Researcher: The target is an HdeA/HdeB family protein from Rhodobacterales: MYRIALAACLLATPVLSAETKEQSCGYQAQVMSAVQQARLDKVKEADVATTIAASNPVWPDNYSAAIPQLAQFVYSQKMRDLRKNDLGAVLREQCIENWDQIQKMQKDLKN

The starting binder is a nanobody, numbered sequentially along its chain: EVQLVESGGGLVQAGGSLRLFCAASGFSISYAVMAWLRQAPGKRREWVALIFVFGFLTYAKSVKDRFTISRDNAKNTVSLQMNSLKPEDTAIYFCAKVDLKGDDYTISWGQGTQVTVSS

Modelled complex:
């Protein structure tokens, strides 16, 4: 019992990104939507990550690591385009569409 | 034409840090999936880190929490910060552009930069 339970706990830790494609793409879309909304609310780019963290987001914390890079993209867009486009939905679609090719590449380029 | 030029490699002691740079030309990195790959002596080329068009990141398990990929869209450069380096990290490191088409992919990569980690 102890050895099996201990090994299971250790193995569970290394499997940190066990989300399905749908869960992962959903979380990524939520992060993008939060960054887009921050800009629509006129939050300064430098404050986006802290502003979103203060909102107690529901996604796993590791998805928040992308916020500075997402903000770089979002804050380079025209406000007109941000008001009429749902970047979360666009990202979700691209994440789902590209998931298998990325997994294939990662499998092919693994030692 | 796509060109990728890596720099910043060198010799470093185990536990040390290096920062690699990749200057891209012929395309905008803002709209590309970019990667760092590496090839250790006697091994096949492996992926190390990815940065997606919108900025989401993923890392190979062997480098997670030690390496950080980032990009500067204004300079059209991609970087790899490598901390807590181990002798096993010794390799030629390549900057790469990943093209996704249909159900497959292709990769364009540069000449590479050597990283040597001594024990």
């Amino acid at each position: 019992m102890y050895r099996i339970a201990l090994a299971a706990c250790l193995l569970a830790t290394p499997v940190l990104s066990a989300e399905t494609k749908e869960q992962s793409c959903g979380y990524q879309a939520q992060v993008m939507s939060a960054v887009q909304q921050a800009r629509l609310d006129k939050v300064k780019e430098a404050d986006v990550a802290t502003t979103i963290a203060a909102s107690n987001p529901v996604w796993p914390d590791n998805y928040s690591a992308a916020i500075p890079q997402l903000a770089q993209f979002v804050y380079s867009q025209k406000m007109r385009d941000l008001r009429k486009n749902d970047l979360g939905a666009v990202l979700r679609e691209q994440c789902i569409e590209n998931w298998d090719q990325i997994q294939k590449m990662q499998k092919d380029l693994k030692n | 034409e796509v060109q990728l030029v890596e720099s910043g490699g060198g010799l470093v002691q185990a536990g040390g840090s290096l920062r690699l740079f990749c200057a891209a030309s012929g395309f905008s990195i803002s709209y590309a999936v970019m990667a760092w790959l590496r090839q250790a002596p006697g091994k096949r080329r492996e992926w190390v880190a990815l940065i997606f068009v919108f900025g989401f990141l993923t890392y190979a398990k062997s480098v997670k929490d030690r390496f950080t990929i980032s990009r500067d869209n204004a300079k059209n450069t991609v970087s790899l910060q490598m901390n807590s380096l181990k002798p096993e990290d010794t390799a030629i490191y390549f900057c790469a552009k990943v093209d996704l088409k249909g159900d497959d992919y292709t990769i364009s990569w540069g000449q590479g930069t050597q990283v040597t980690v001594s024990s």

Modeller: Every structure and binding effect here is computed rather than measured.

Researcher: Would F56G in the binder's CDR2 loop, with V98M in CDR3, leave it binding any differently?

Modeller: Yes, far more weakly, by prediction. F56 nestles among the target's Q28, V31, A66, L70 and L91, whereas glycine only grazes that patch. M98 keeps valine's contact with target M105 and adds I102, but binder R44 and E46 lose hydrogen bonds to target N111. Removing a ring from a largely nonpolar site is the likelier cause, though neither mutation is isolated. Both are dropped.

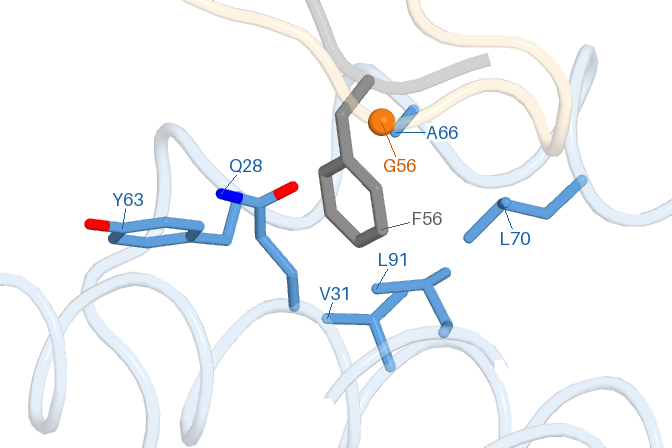
F56G beside target Q28, V31, Y63, A66, L70 and L91, with the old side chain gray, the new orange and target residues blue. Only one of the repeated predictions is pictured each time, with dashes for its possible hydrogen bonds; the text counts only contacts that most of the models share.

Researcher: Would K101V in CDR3 make binding worse or better?

Modeller: Neither, in the model. Neither lysine nor valine holds a lasting contact with the target, which may explain the indifference. Binder N73 loses some contact with target Q72 at no apparent cost. K101 stays.

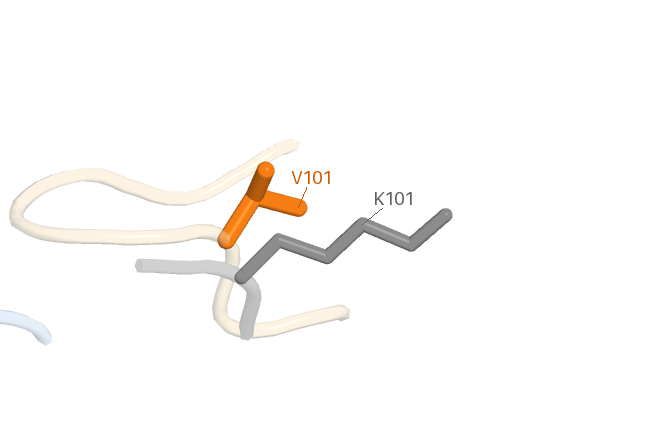
K101V, with no target residue near enough to draw.

Researcher: Which way does affinity move with T58Q in CDR2?

Modeller: It is predicted to stay about where it is. Threonine only brushes target Q106, and the longer glutamine hydrogen-bonds to it. Other contacts come and go: binder R71 gains a hydrogen bond to target Q69, while binder W47 loses one to the Q106 backbone. These may cancel, and T58 remains.

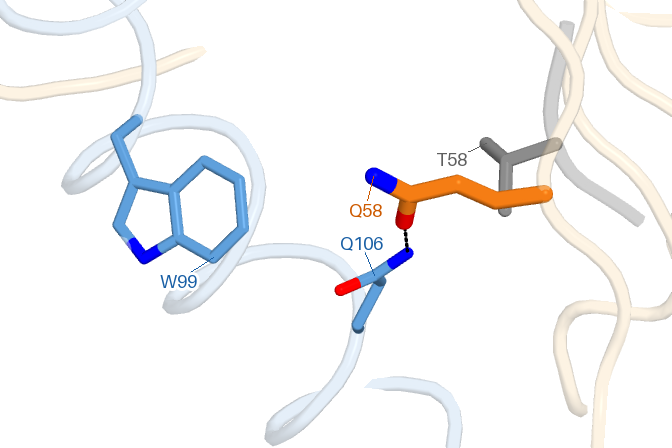
T58Q with target W99 and Q106.

Researcher: What do Y31F in CDR1 and L50W in CDR2 do to complex formation?

Modeller: They are predicted to disfavour it strongly, and are discarded. Y31 has no stable target contact, while L50 lies against target M105 and Q106. Tryptophan may be too bulky there, but the mutant cannot be placed reliably, so that is a guess.

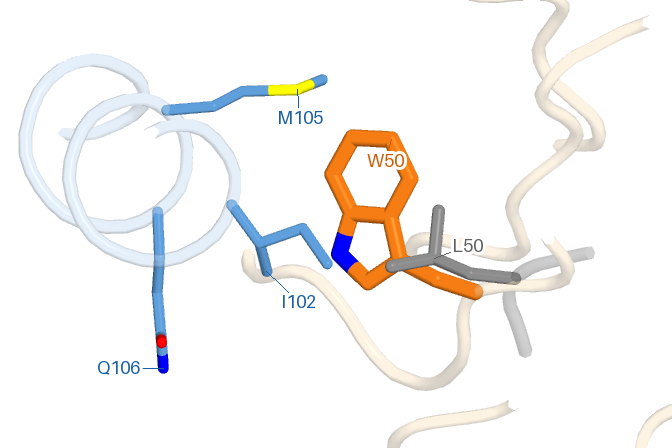
L50W with target I102, M105 and Q106.

Researcher: Is Y31F a neutral change when paired with I107Y in CDR3?

Modeller: No, the pair is predicted to be very detrimental, so neither is kept. I107 rests on target M105, and a larger, more polar tyrosine might fit poorly. There is no trustworthy mutant complex to confirm this, and this step cannot exclude a role for Y31F.

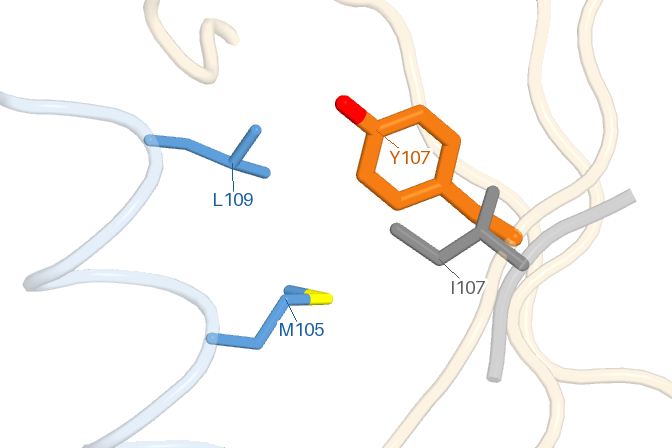
I107Y with target M105 and L109.

Researcher: Are L100H and D103N, both in CDR3, likely to harm binding?

Modeller: Yes, severe harm is expected, and both are set aside. L100 sits against target N98 and I102, while D103 only skims Q101 and K104. The mutant's placement is uncertain, but trading leucine for polar histidine beside an isoleucine is a plausible cost.

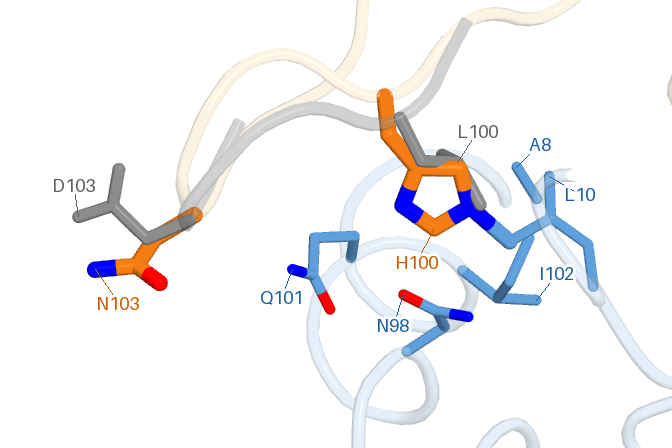
L100H and D103N with target residues including N98, Q101 and I102.

Researcher: Would Y105G alone, in CDR3, change how the nanobody binds?

Modeller: Yes, it is predicted to bind much more weakly. The tyrosine lies along target K104, M105 and D108 and hydrogen-bonds to D108. No dependable arrangement emerges for the mutant. Glycine presumably gives up that grip on the helix and may loosen the loop, so Y105 stays.

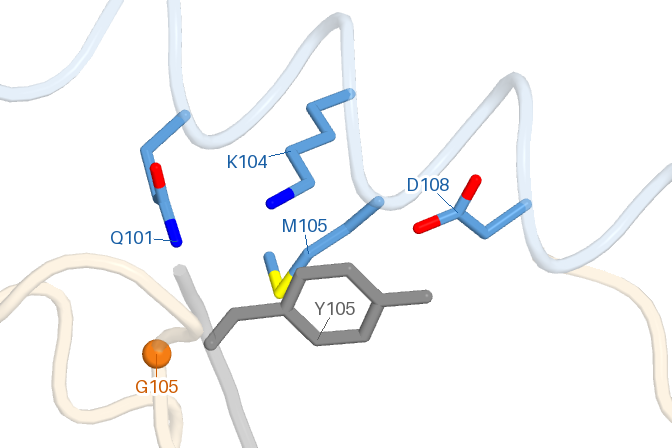
Y105G with target Q101, K104, M105 and D108.

Researcher: Would Y105F, together with G55I in CDR2, make binding worse or better?

Modeller: Far worse, by prediction, and neither is adopted. Phenylalanine keeps the ring but lacks the hydroxyl for bonding to target D108. G55 lightly touches target A66, Q69 and L70, where isoleucine could crowd the interface or strain the loop. The new contacts are unresolved, and either mutation could be responsible.

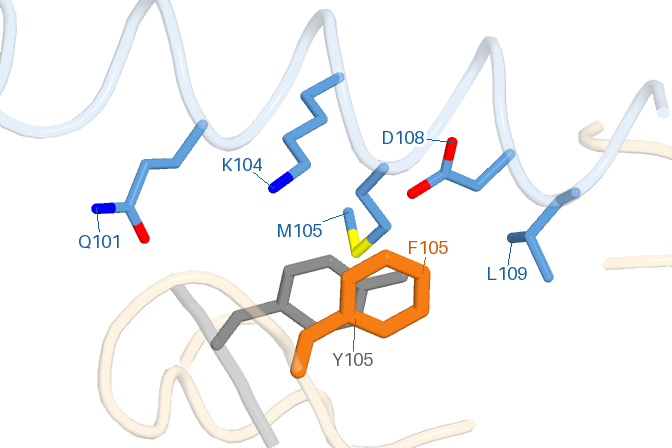
Y105F with target Q101, K104, M105, D108 and L109.

Researcher: Where does affinity go with I29V in CDR1?

Modeller: Essentially nowhere, in the model. Neither side chain consistently reaches the target, so a small trim probably matters little. Binder R71 gains a backbone hydrogen bond to target Q72 without evident benefit. The working design is still the starting sequence.

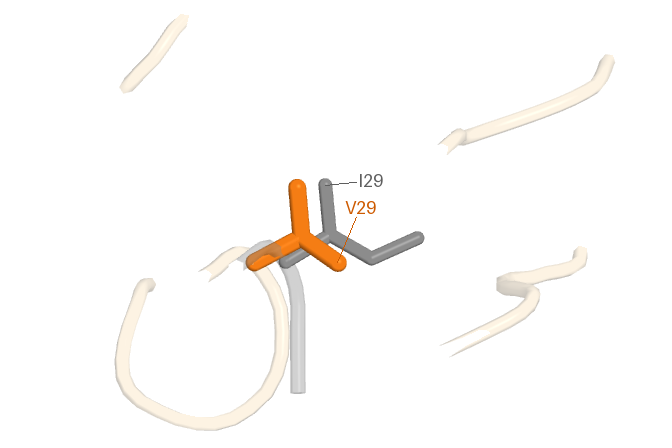
I29V, with no target residue within drawing range.

Researcher: What is the prediction for complex formation with F52D in CDR2?

Modeller: It is predicted to be strongly favoured, and F52D enters the working design. Phenylalanine leans on target I102, while aspartate merely grazes Q28, so its own contacts do not explain the gain. Elsewhere, binder F56 gains contact with target Y63, and binder T58 and R71 hydrogen-bond to target Q106 and Q69, respectively. Binder L50, I51 and F54 each lose some packing. Removing the ring may let the loop settle more favourably.

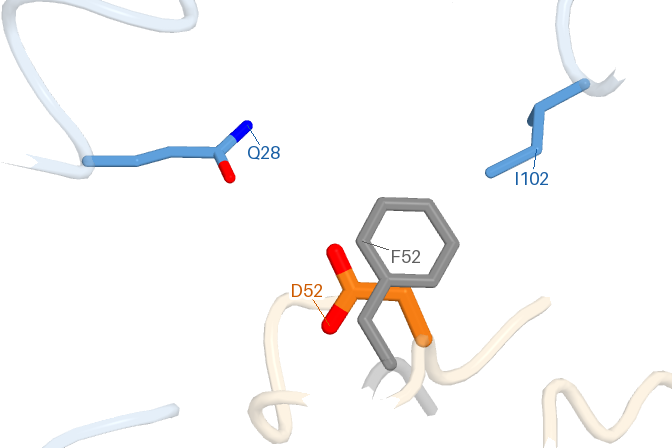
F52D with target Q28 and I102.

Researcher: On that background, is F54Q with G55I, both in CDR2, neutral?

Modeller: No, it is computed to be highly detrimental, and the pair is dropped. F54 contacts target L70, L91 and Q94. Glutamine instead meets M32, F73 and L91, and I55 reaches L91 and C95, away from glycine's light contacts with A65, A66 and Q69. Binder F56 loses target V31 and L70, and binder R71 loses its bond to Q69. Despite new contacts elsewhere, the pair seems to unsettle the aromatic packing.

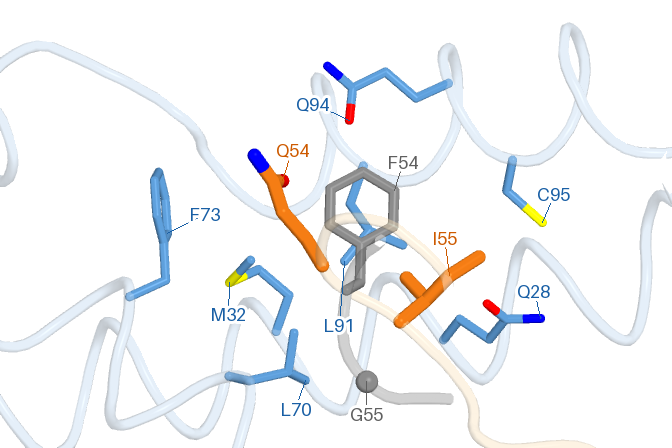
F54Q and G55I with target residues including M32, L70, F73, L91, Q94 and C95.

Researcher: Are F54W and F56S, in the same loop, likely to hurt?

Modeller: Yes, predicted binding suffers greatly, so both phenylalanines stay. Tryptophan spreads over target M32, F73, V90, L91 and Q94, hydrogen-bonding to Q94. Serine bonds to target Q28 but gives up F56's broad packing, and binder R71 again loses its bond to target Q69. As with the step containing F56G, the missing ring is a likely cause, though tryptophan may contribute.

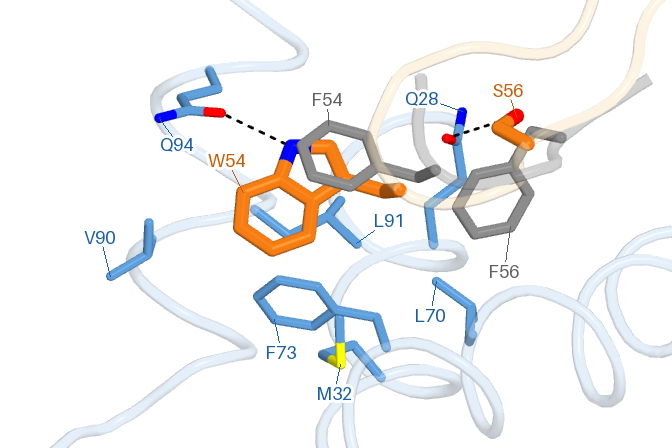
F54W and F56S with target Q28, M32, L70, F73, V90, L91 and Q94.

Researcher: Would T58E in CDR2 and L100Y in CDR3 leave binding any different from the working design?

Modeller: Yes, far weaker in the model, and neither is retained. T58 hydrogen-bonds to target Q106, and L100 fits against N98, Q101 and I102. An added charge or a bulkier ring could disturb these sites, but without a credible mutant structure the cause stays open.

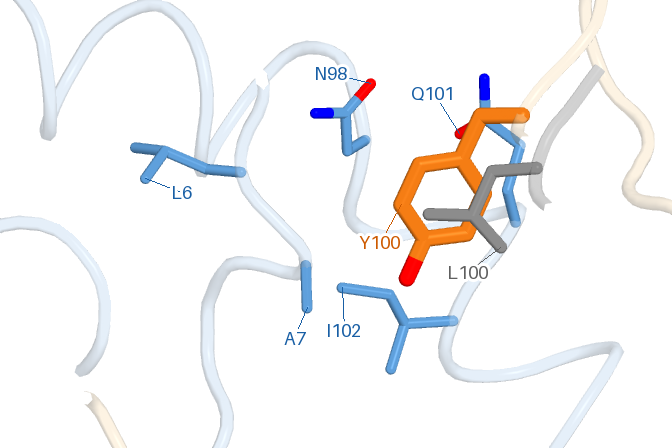
L100Y with target residues including N98, Q101 and I102.

Researcher: Would V53T in CDR2 with D103E in CDR3 make binding worse or better?

Modeller: Better, by prediction, and both join F52D in the working design. Threonine keeps valine's backbone hydrogen bond to target Q69. Glutamate, like aspartate, only brushes target Q101 and K104. The contacts do not explain the improvement, and neither mutation can be credited alone.

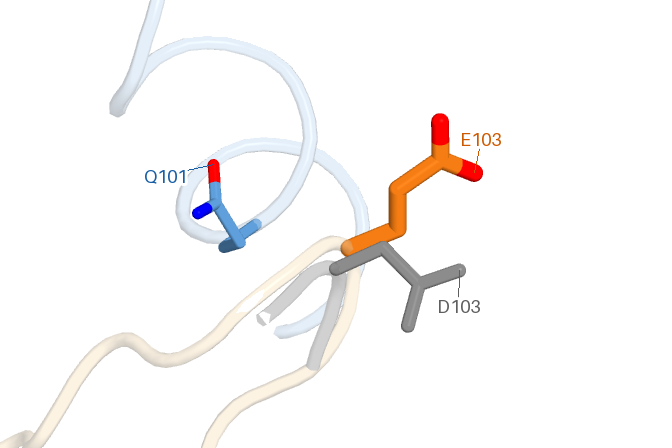
D103E with target Q101.

Researcher: Which direction does affinity take with Y31F in CDR1 and G102Y in CDR3?

Modeller: Computed affinity holds roughly steady, and the pair is not kept. Y31 faintly touches target Q69 and F73, and G102 makes a backbone hydrogen bond to target Q101. Neither replacement holds a contact, but the backbone of binder K101 now bonds to Q101, perhaps compensating. Tolerance of Y31F here points toward L50W and I107Y in the earlier losses, though the background differs.

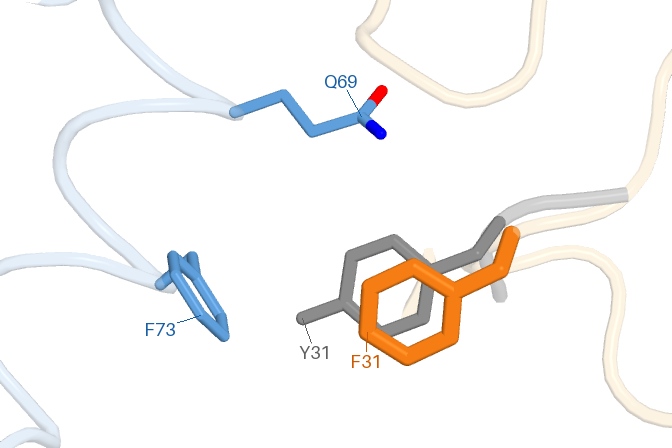
Y31F with target Q69 and F73.

Researcher: How should A32Y in CDR1 and E103G in CDR3 affect complex formation?

Modeller: They are predicted to leave it about the same, and are not carried forward. Binder position 32 has no lasting contact either way, and G103 still grazes target Q101, though no longer K104. Binder R71 and G102 lose their hydrogen bonds to target Q69 and Q101, suggesting those bonds are dispensable here.

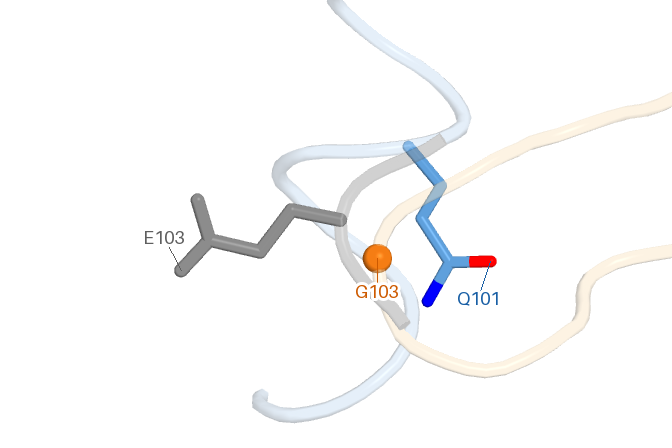
E103G with target Q101.

Researcher: Which design comes out best overall?

Modeller: The one carrying F52D, V53T and D103E, with a confidently modelled interface and far better predicted binding than the start: EVQLVESGGGLVQAGGSLRLFCAASGFSISYAVMAWLRQAPGKRREWVALIDTFGFLTYAKSVKDRFTISRDNAKNTVSLQMNSLKPEDTAIYFCAKVDLKGEDYTISWGQGTQVTVSS

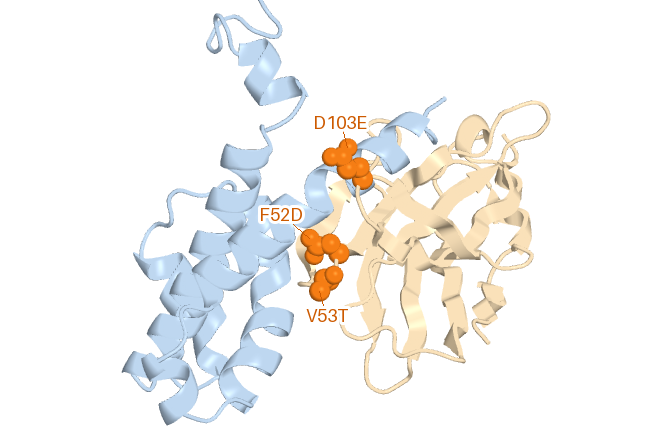
The final complex, with the target pale blue, the binder pale orange and the side chains changed by F52D, V53T and D103E as orange spheres.

Researcher: What does this target want from a binder?

Modeller: The predictions favour aromatic rings at binder 54 and 56, against the target surface around V31, Y63, L70 and L91. Along the target's N98 to D108 helix, they favour aliphatic side chains at binder 100 and 107 and tyrosine at 105. Only Y105 is isolated by a single mutation, so the rest is inferred from pairs. The modelled interface also keeps a salt bridge from binder D104 to target K104, and framework L37, R44, E46 and W47 against the target's tail.

Aspartate is strongly preferred over phenylalanine at binder 52, and T53 with E103 helps as a pair. Binder 29, 32 and 101 appear tolerant. The predictions argue against removing the rings at 54, 56 or 105 and, less certainly, against adding bulk at 50, 55, 100 or 107. They favour preserving nonpolar packing over trading it for extra hydrogen bonds.